# Minibinder design against cytochrome c oxidase assembly factor 6

Target sequence: MINFLFVFGAVMTAPNSAERKACWDARDHLWKCLDDNDDNVASCQRFQSEFEAKCPAQWVKYFTKRRDFLKYKEKMQTEGFAPAEGPQGAS

Starting binder sequence: SSEEEIEKMIREQAEELVDILMEQYGVDDEESEKELLEIGEEVIEKDNKEEVEKFEEYAKERIEEKRNQ

Backbone model:
């Protein structure tokens, strides 16, 4: 950001606003692709690569855990409570 | 149980998020960690992307405020 290509502690420890936005946008693009492709990462490899390139490794790890959590929670809410049952009917 | 596993995952996410933010801004005191963890768990439990983004901005502001003290 700023004026330099310097790899100093501040740059390595605290991304600026533009870097943060690029990381979060890349995550959103990846997640949208995964949503559209049934979580098939191979179909979204370009977005996965961009995500890993734009985000610090710690953020990649965090966002990956968060997606796993969201998928796990969705699975438990739909499969754990009413596994494979037909709809109870219209409400 | 699935609810116990969900609570564990929420806690792990909050801990990781707070650890990332504290490391990014160079904060290493337990008081800041405790404060951010309490808010972070609530934010993550709500499961809302926008709330997580707001939490990051909030944490940045709080850390900058403490740096000015």
């Amino acid at each position: 950001m700023i004026n330099f290509l310097f790899v100093f502690g501040a740059v390595m420890t605290a991304p600026n606003s533009a870097e943060r936005k690029a990381c979060w946008d890349a995550r959103d693009h990846l997640w949208k692709c995964l949503d559209d492709n049934d979580d098939n990462v191979a179909s979204c490899q370009r977005f996965q690569s961009e995500f890993e390139a734009k985000c610090p490794a710690q953020w990649v790890k965090y966002f990956t855990k968060r997606r796993d959590f969201l998928k796990y929670k969705e699975k438990m809410q739909t499969e754990g409570f009413a596994p494979a049952e037909g709809p109870q009917g219209a409400s | 149980s699935s609810e116990e596993e969900i609570e564990k995952m929420i806690r792990e996410q909050a801990e990781e998020l707070v650890d990332i933010l504290m490391e990014q801004y160079g904060v290493d005191d337990e008081e800041s960690e405790k404060e951010l963890l309490e808010i972070g768990e609530e934010v993550i439990e709500k499961d809302n992307k926008e709330e997580v983004e707001k939490f990051e901005e909030y944490a940045k502001e709080r850390i900058e405020e403490k740096r000015n003290q």

All structures and binding outcomes described here were predicted by computation, not measured.

## Step 1

Our calculations indicated that the binder mutations I20->T + L21->D + E53->D strongly disfavored complex formation. In the starting design, I20 and L21 on helix 1 both lay against target W59, with I20 also reaching target Q58 and Y62, while E53 on helix 3 touched target W24. The variant could not be placed reliably. Putting polar and charged groups against an aromatic surface was a plausible cause, and the mutations were dropped.

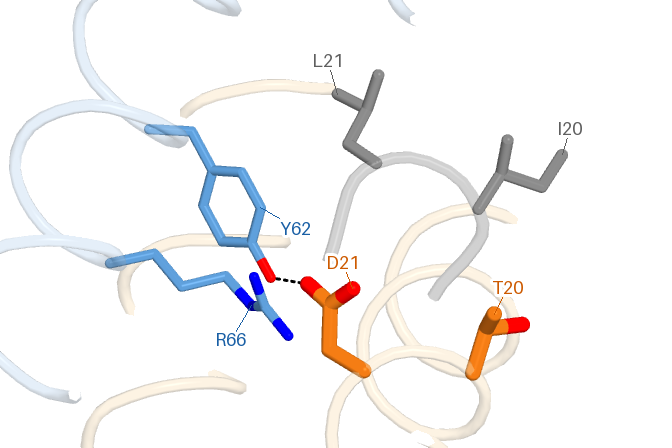
Binder L21->D + I20->T with target Y62 and R66, showing old side chains in gray, new ones in orange and target residues in blue. In every panel, a dashed line is a polar contact in that particular model; the text follows the consensus of the predictions, so the two can differ.

## Step 2

M9->Y + I10->Y + E23->S, all on helix 1, was expected to leave binding about as it was. Both tyrosines stayed against target F69; Y9 lost target Y72, while Y10 added a hydrogen bond to target K73. The short S23 gave up the hydrogen bond to target Q58, and binder Q13 lost its bond to target R66. Gains and losses may have cancelled, and the starting design was kept.

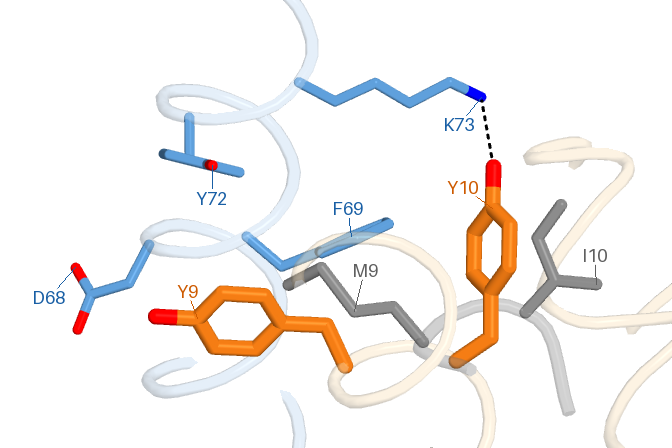
Binder M9->Y + I10->Y with target D68, F69, Y72 and K73.

## Step 3

Introducing E16->M + I20->W + I44->W gave a large decline in predicted binding. Binder E16 and I20 had shared target Y62, which I44 on helix 2 only grazed. No dependable bound structure emerged. The tryptophans may have been too bulky for the space around that ring, though neither was tested alone. The set was discarded.

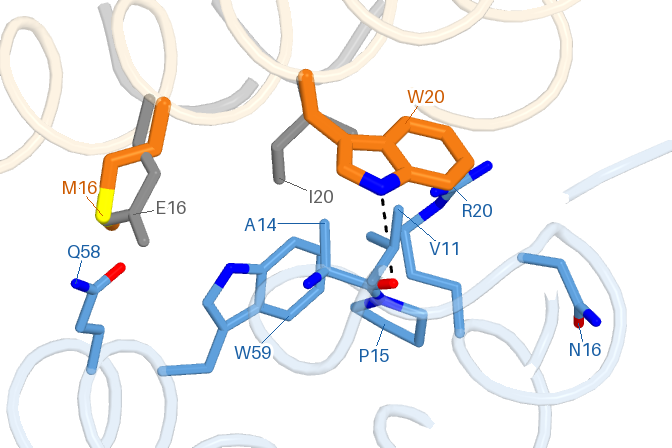
Binder I20->W + E16->M with target residues including P15, R20, Q58 and W59.

## Step 4

The verdict on M9->I + Q13->V + Q24->V was that it was predicted to bind far worse. Binder M9 had spanned target F69 and Y72, and binder Q13 and Q24 had hydrogen-bonded to target R66 and W59, respectively. The variant's position on the target was uncertain, and it was not kept. These beta-branched replacements have less reach and cannot form side-chain hydrogen bonds, which may have loosened helix 1 along its length.

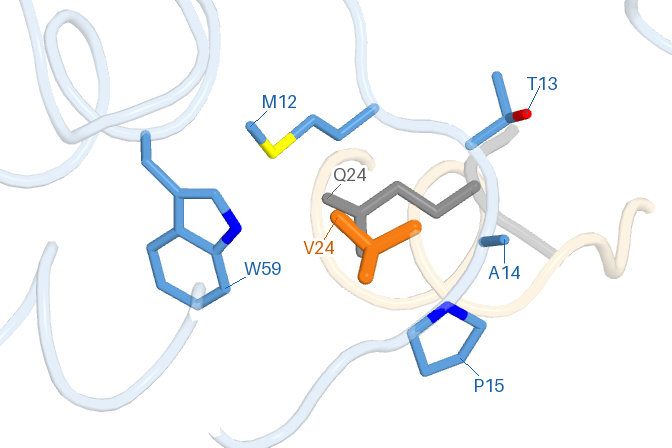
Binder Q24->V with target M12, T13, A14, P15 and W59.

## Step 5

Calculations indicated that E16->H + I20->R + Y25->L heavily disfavored the complex. The new contacts could not be assigned with confidence. Leucine lacks the hydroxyl of binder Y25, which had hydrogen-bonded to target R20, and arginine brought a charge to where binder I20 had covered target W59 and Y62. Either could have contributed. The starting design remained the best design so far.

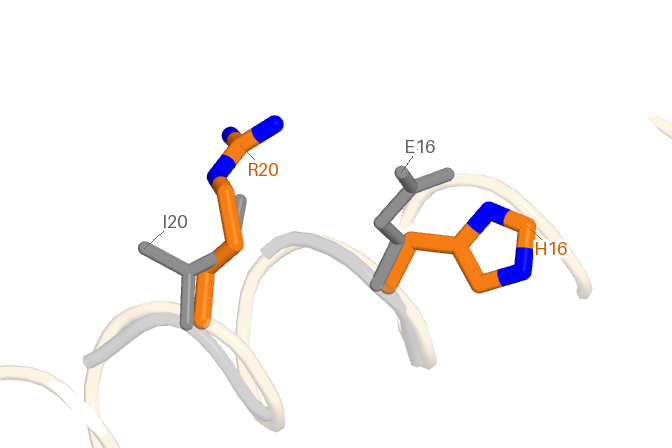
Binder E16->H + I20->R, with the old binder overlaid on the new pose.

## Step 6

Q13->E + L17->D + E53->D was expected to weaken binding greatly. Binder L17 had sat against target W59 and Y62, one helical turn from binder Q13 and its contacts with target R66 and F69. No credible docking was found, and the set was dropped. Burying aspartate against aromatic rings costs it its surrounding water, making L17->D a likely but unisolated cause.

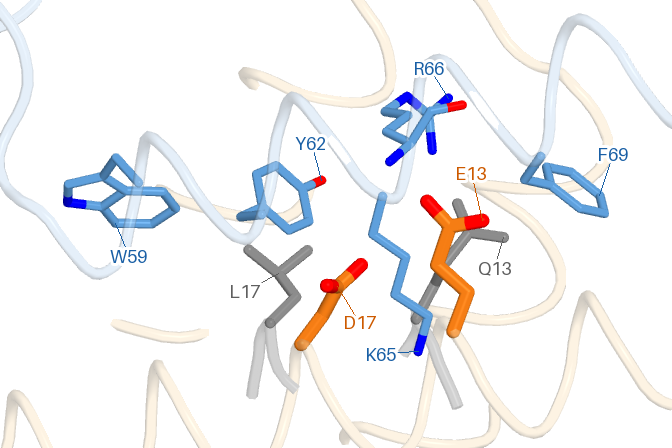
Binder Q13->E + L17->D with target W59, Y62, K65, R66 and F69.

## Step 7

Introducing Q13->M + Q24->N + K49->P gave no real shift in predicted binding. In a shifted pose, binder M13 traded the hydrogen bond to target R66 for broader packing across target Y62, K65, R66 and F69. The shorter N24 let go of target P15 and W59. In the binder's loop, P49 met target W24, shedding both a salt bridge to target D28 and a like-charge approach to target R27. These exchanges apparently balanced, and none was carried forward.

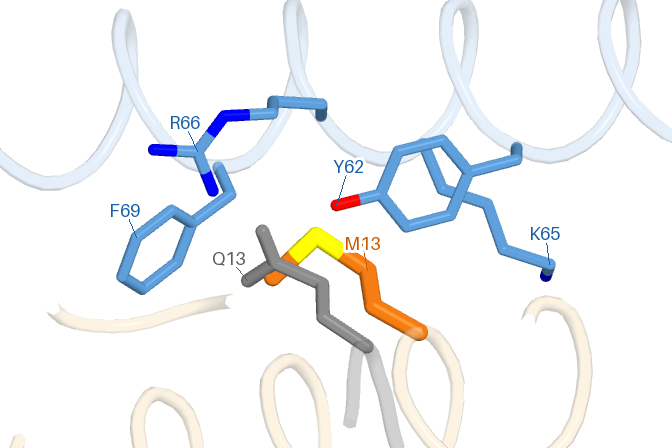
Binder Q13->M with target Y62, K65, R66 and F69.

## Step 8

As for I20->R + V52->F + E56->R, that variant was predicted to bind much worse. On helix 3, binder V52 had touched target W24, and binder E56 had formed a salt bridge with target R20. Reversing that charge probably introduced repulsion, while binder position 20 again lost its hydrophobic side chain. Without a trustworthy complex, these effects could not be checked. The variant was set aside.

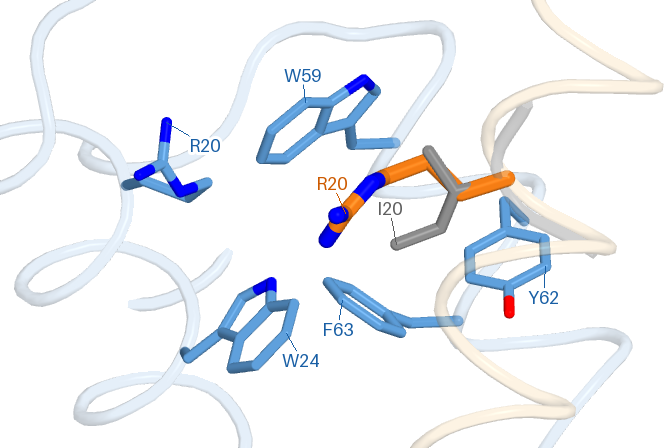
Binder I20->R with target R20, W24, W59, Y62 and F63.

## Step 9

Our calculations indicated that V52->L + E53->Q + E56->M disfavored complex formation. All lay on helix 3, where binder V52 and E53 had rested on target W24 and binder E56 had paired with target R20. The variant had no well-defined placement and was not kept. Removing both negative charges near that arginine may have cost more than the added hydrophobic surface returned.

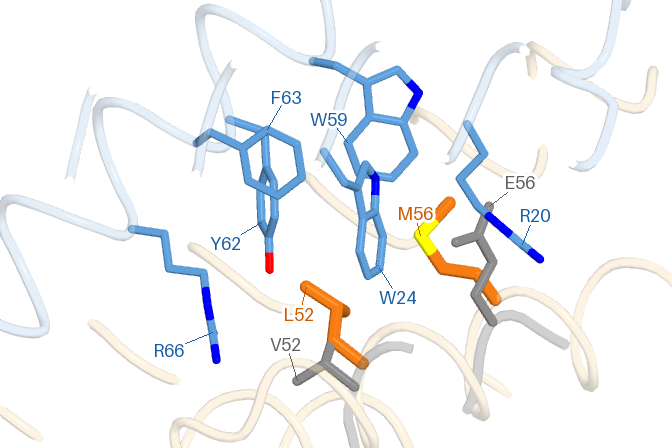
Binder E56->M + V52->L with target R20, W24, W59, Y62, F63 and R66.

## Step 10

L17->F + Y25->L + E56->S was expected to weaken binding. Binder Y25 and E56 had both made polar contacts with target R20, which leucine and a short, neutral serine were unlikely to replace. Phenylalanine may also have fitted poorly where binder L17 met target W59 and Y62. The modelled complex was too uncertain to tell, and the mutations were dropped.

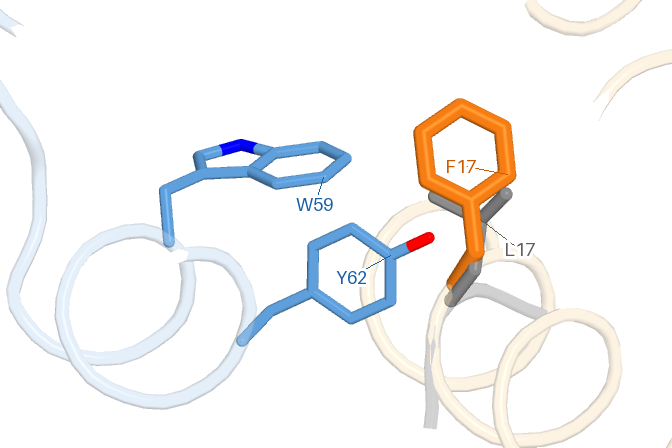
Binder L17->F with target W59 and Y62.

## Step 11

Introducing S2->L + K49->F + E56->Y left predicted binding essentially unchanged. The binder nevertheless sat differently, with position 2 moving from target M76 to target K65, F69 and Y72. Binder F49 lay against target R20, K21 and W24, and binder Y56 touched target R20 without the former salt bridge. New packing may have offset the lost charge pairs. The starting design was retained.

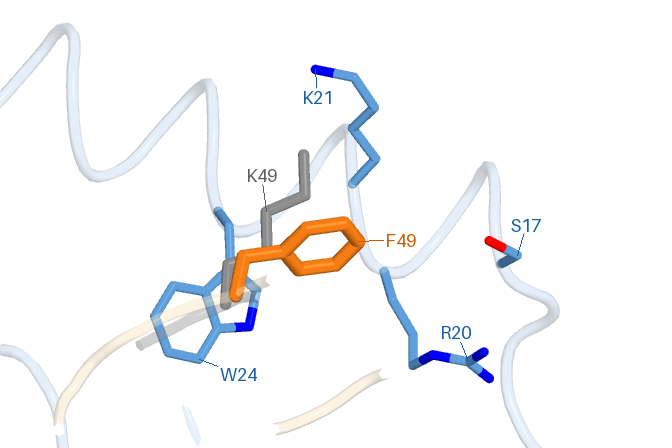
Binder K49->F with target S17, R20, K21 and W24.

## Step 12

The verdict on E16->R + Q24->M + D47->I was far weaker predicted binding. Binder E16 had lain against target K61, Y62 and K65, binder Q24 had hydrogen-bonded to target W59, and loop residue D47 had formed salt bridges with target R66 and K73. No reliable arrangement was found, and the set was rejected. Adding positive charge and removing negative charge probably suited this basic target helix poorly.

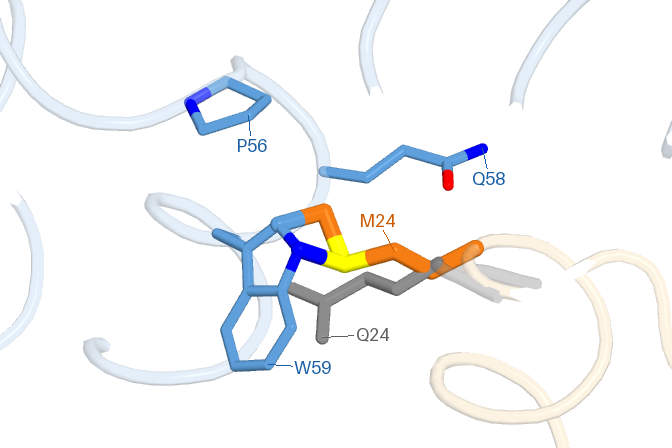
Binder Q24->M with target P56, Q58 and W59.

## Step 13

Our calculations indicated that E5->T + Q13->M + E16->I strongly favored complex formation. On helix 1, T5 kept target Y72, I16 kept target K61, Y62 and K65, and M13 spread over target Y62, K65, R66 and F69. The pose shifted, giving binder E12 a salt bridge to target K65 and binder E51 a hydrogen bond to target Y62, while binder E23 lost its bond to target Q58.

Nonpolar side chains plausibly suited the target's rings and the carbon stems of its lysines. However, Q13->M had also been part of the neutral step 7, so it could not take the credit alone. The variant with all three mutations became the best design so far.

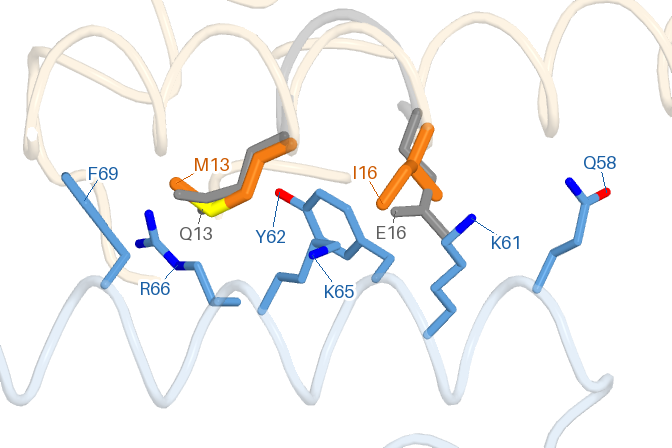
Binder Q13->M + E16->I with target Q58, K61, Y62, K65, R66 and F69.

## Step 14

I6->Y + I10->F + Y25->I was expected to weaken binding sharply relative to the step 13 design. Binder position 6 moved from target Y72 to target F69 and K73, F10 stayed on target F69, and position 25 had no lasting contact before or after. The larger rings may have caused the accompanying shift in pose, in which binder E51 lost its polar links to target Y62 and R66. The set was dropped.

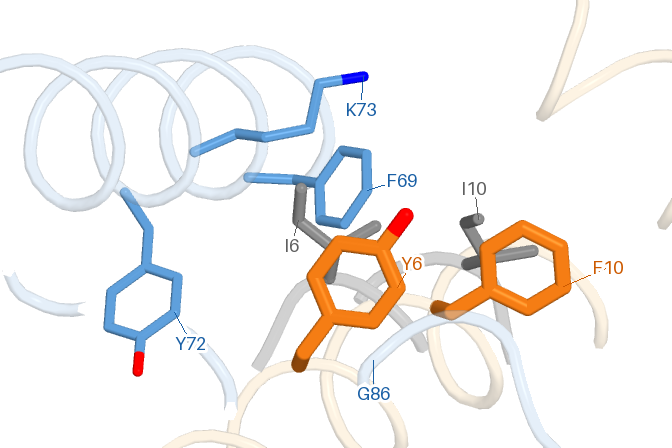
Binder I6->Y + I10->F with target F69, Y72, K73 and G86.

## Step 15

Introducing S2->P + E3->K + S32->T gave an improvement in predicted binding. Binder P2 kept target M76 but left target Y72, and positions 3 and 32 still had no stable target contact. As the pose shifted, binder D47 lost its salt bridges, while backbone hydrogen bonds formed from binder I44 and D47 to target R66 and from binder E45 to target K73. The mutated residues' own contacts did not explain the gain, although proline may have steadied the start of helix 1. This became the best design so far.

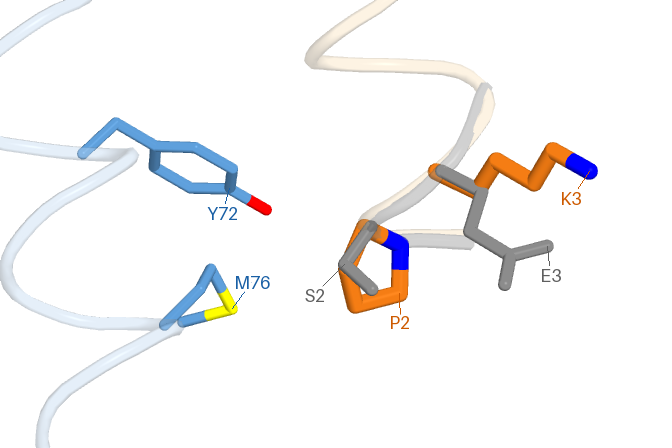
Binder S2->P + E3->K with target Y72 and M76.

## Step 16

As for M13->Q + T32->S + E51->Q, that variant was predicted to bind far worse than the step 15 design. Binder Q13 kept methionine's packing partners and regained a hydrogen bond to target R66, and position 32 stayed out of the interface. Binder Q51, however, lost the glutamate's hold on target Y62 and R66, and the backbone bonds gained in step 15 disappeared. Losing the charge at position 51 was a plausible cause, though not isolated. The set was discarded.

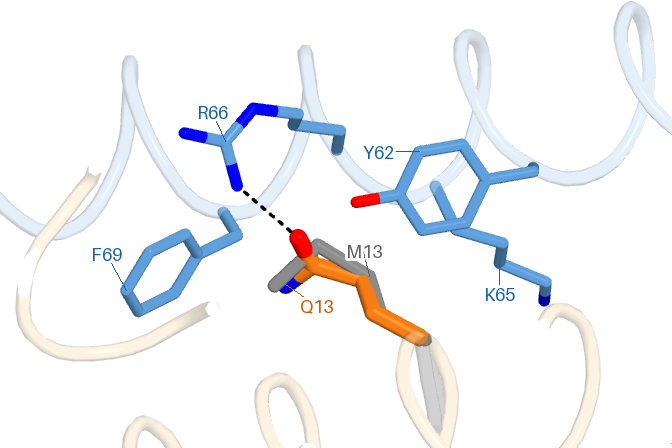
Binder M13->Q with target Y62, K65, R66 and F69.

## Step 17

Calculations indicated that I6->W + M9->L + N48->Y strongly disfavored the complex. Binder W6 reached target F69 and K73 as well as Y72, and L9 kept methionine's partners. In the loop, N48 had touched target L70 and hydrogen-bonded to target K73, whereas Y48 merely brushed target R66. The backbone bonds from binder E45 and D47 also went. Disturbing the loop seemingly outweighed the extra packing, and the step 15 design stayed.

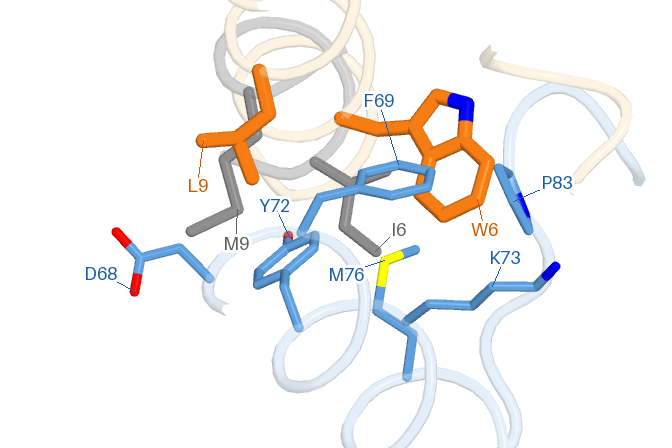
Binder I6->W + M9->L with target residues including F69, Y72, K73 and M76.

## Step 18

E12->R + I20->V + E51->D was expected to weaken binding greatly. Binder position 12 exchanged a salt bridge with target K65 for a like-charge approach to target K61, while V20 still touched target Q58 and W59. Binder D51 kept the charge but lost target Y62 and R66, suggesting that aspartate was too short. The backbone bonds from step 15 vanished, although binder D47 recovered its salt bridges. The mutations were not kept.

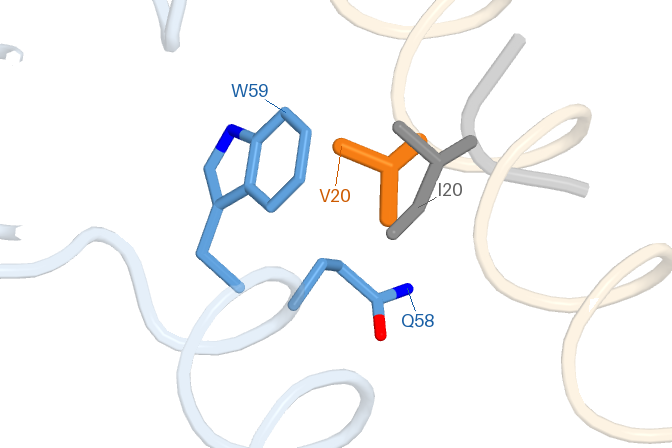
Binder I20->V with target Q58 and W59.

## Final design

The best design overall came from step 15 and carried S2->P + E3->K + E5->T + Q13->M + E16->I + S32->T. It was predicted to bind far better than the starting design, with a confidently modelled interface.

Final binder sequence: SPKETIEKMIREMAEILVDILMEQYGVDDEETEKELLEIGEEVIEKDNKEEVEKFEEYAKERIEEKRNQ

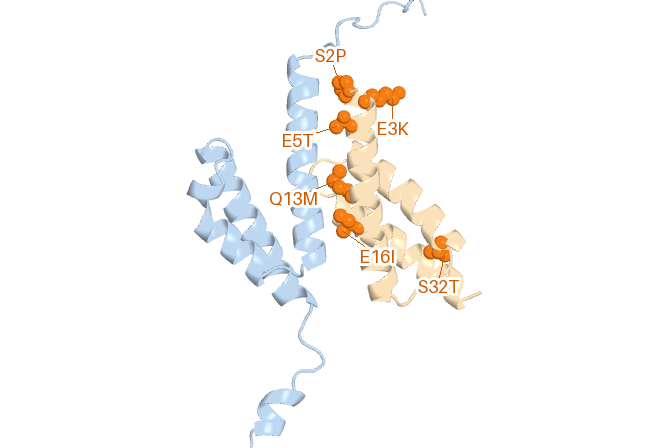
The final complex, with the target in pale blue, the binder in pale orange and side chains that differ from the start as orange spheres.

## What the target wanted from a binder

The predictions favored a largely nonpolar face on binder helix 1. Binder L17 and I20 covered target W59, binder M13 and I16 covered target Y62 and K65, and binder P2, T5, I6, M9 and I10 lined target F69, Y72 and M76. Aliphatic side chains and flexible methionines suited this face.

Around it, the predictions favored acidic and hydrogen-bonding partners for the target's basic residues. Binder E12 paired with target K65, binder E56 with target R20, and binder E51 with target R66 and Y62, apparently needing both the charge and the length of glutamate. Binder N48 and the backbone of I44, E45 and D47 held target R66 and K73.

The predictions disfavored sets that put charges at binder positions 17, 20 or 21, placed arginine at 12, 16 or 56, or replaced E51. Added aromatic bulk at the interface was at best neutral. Because every step combined mutations, these preferences for individual positions remained inferences.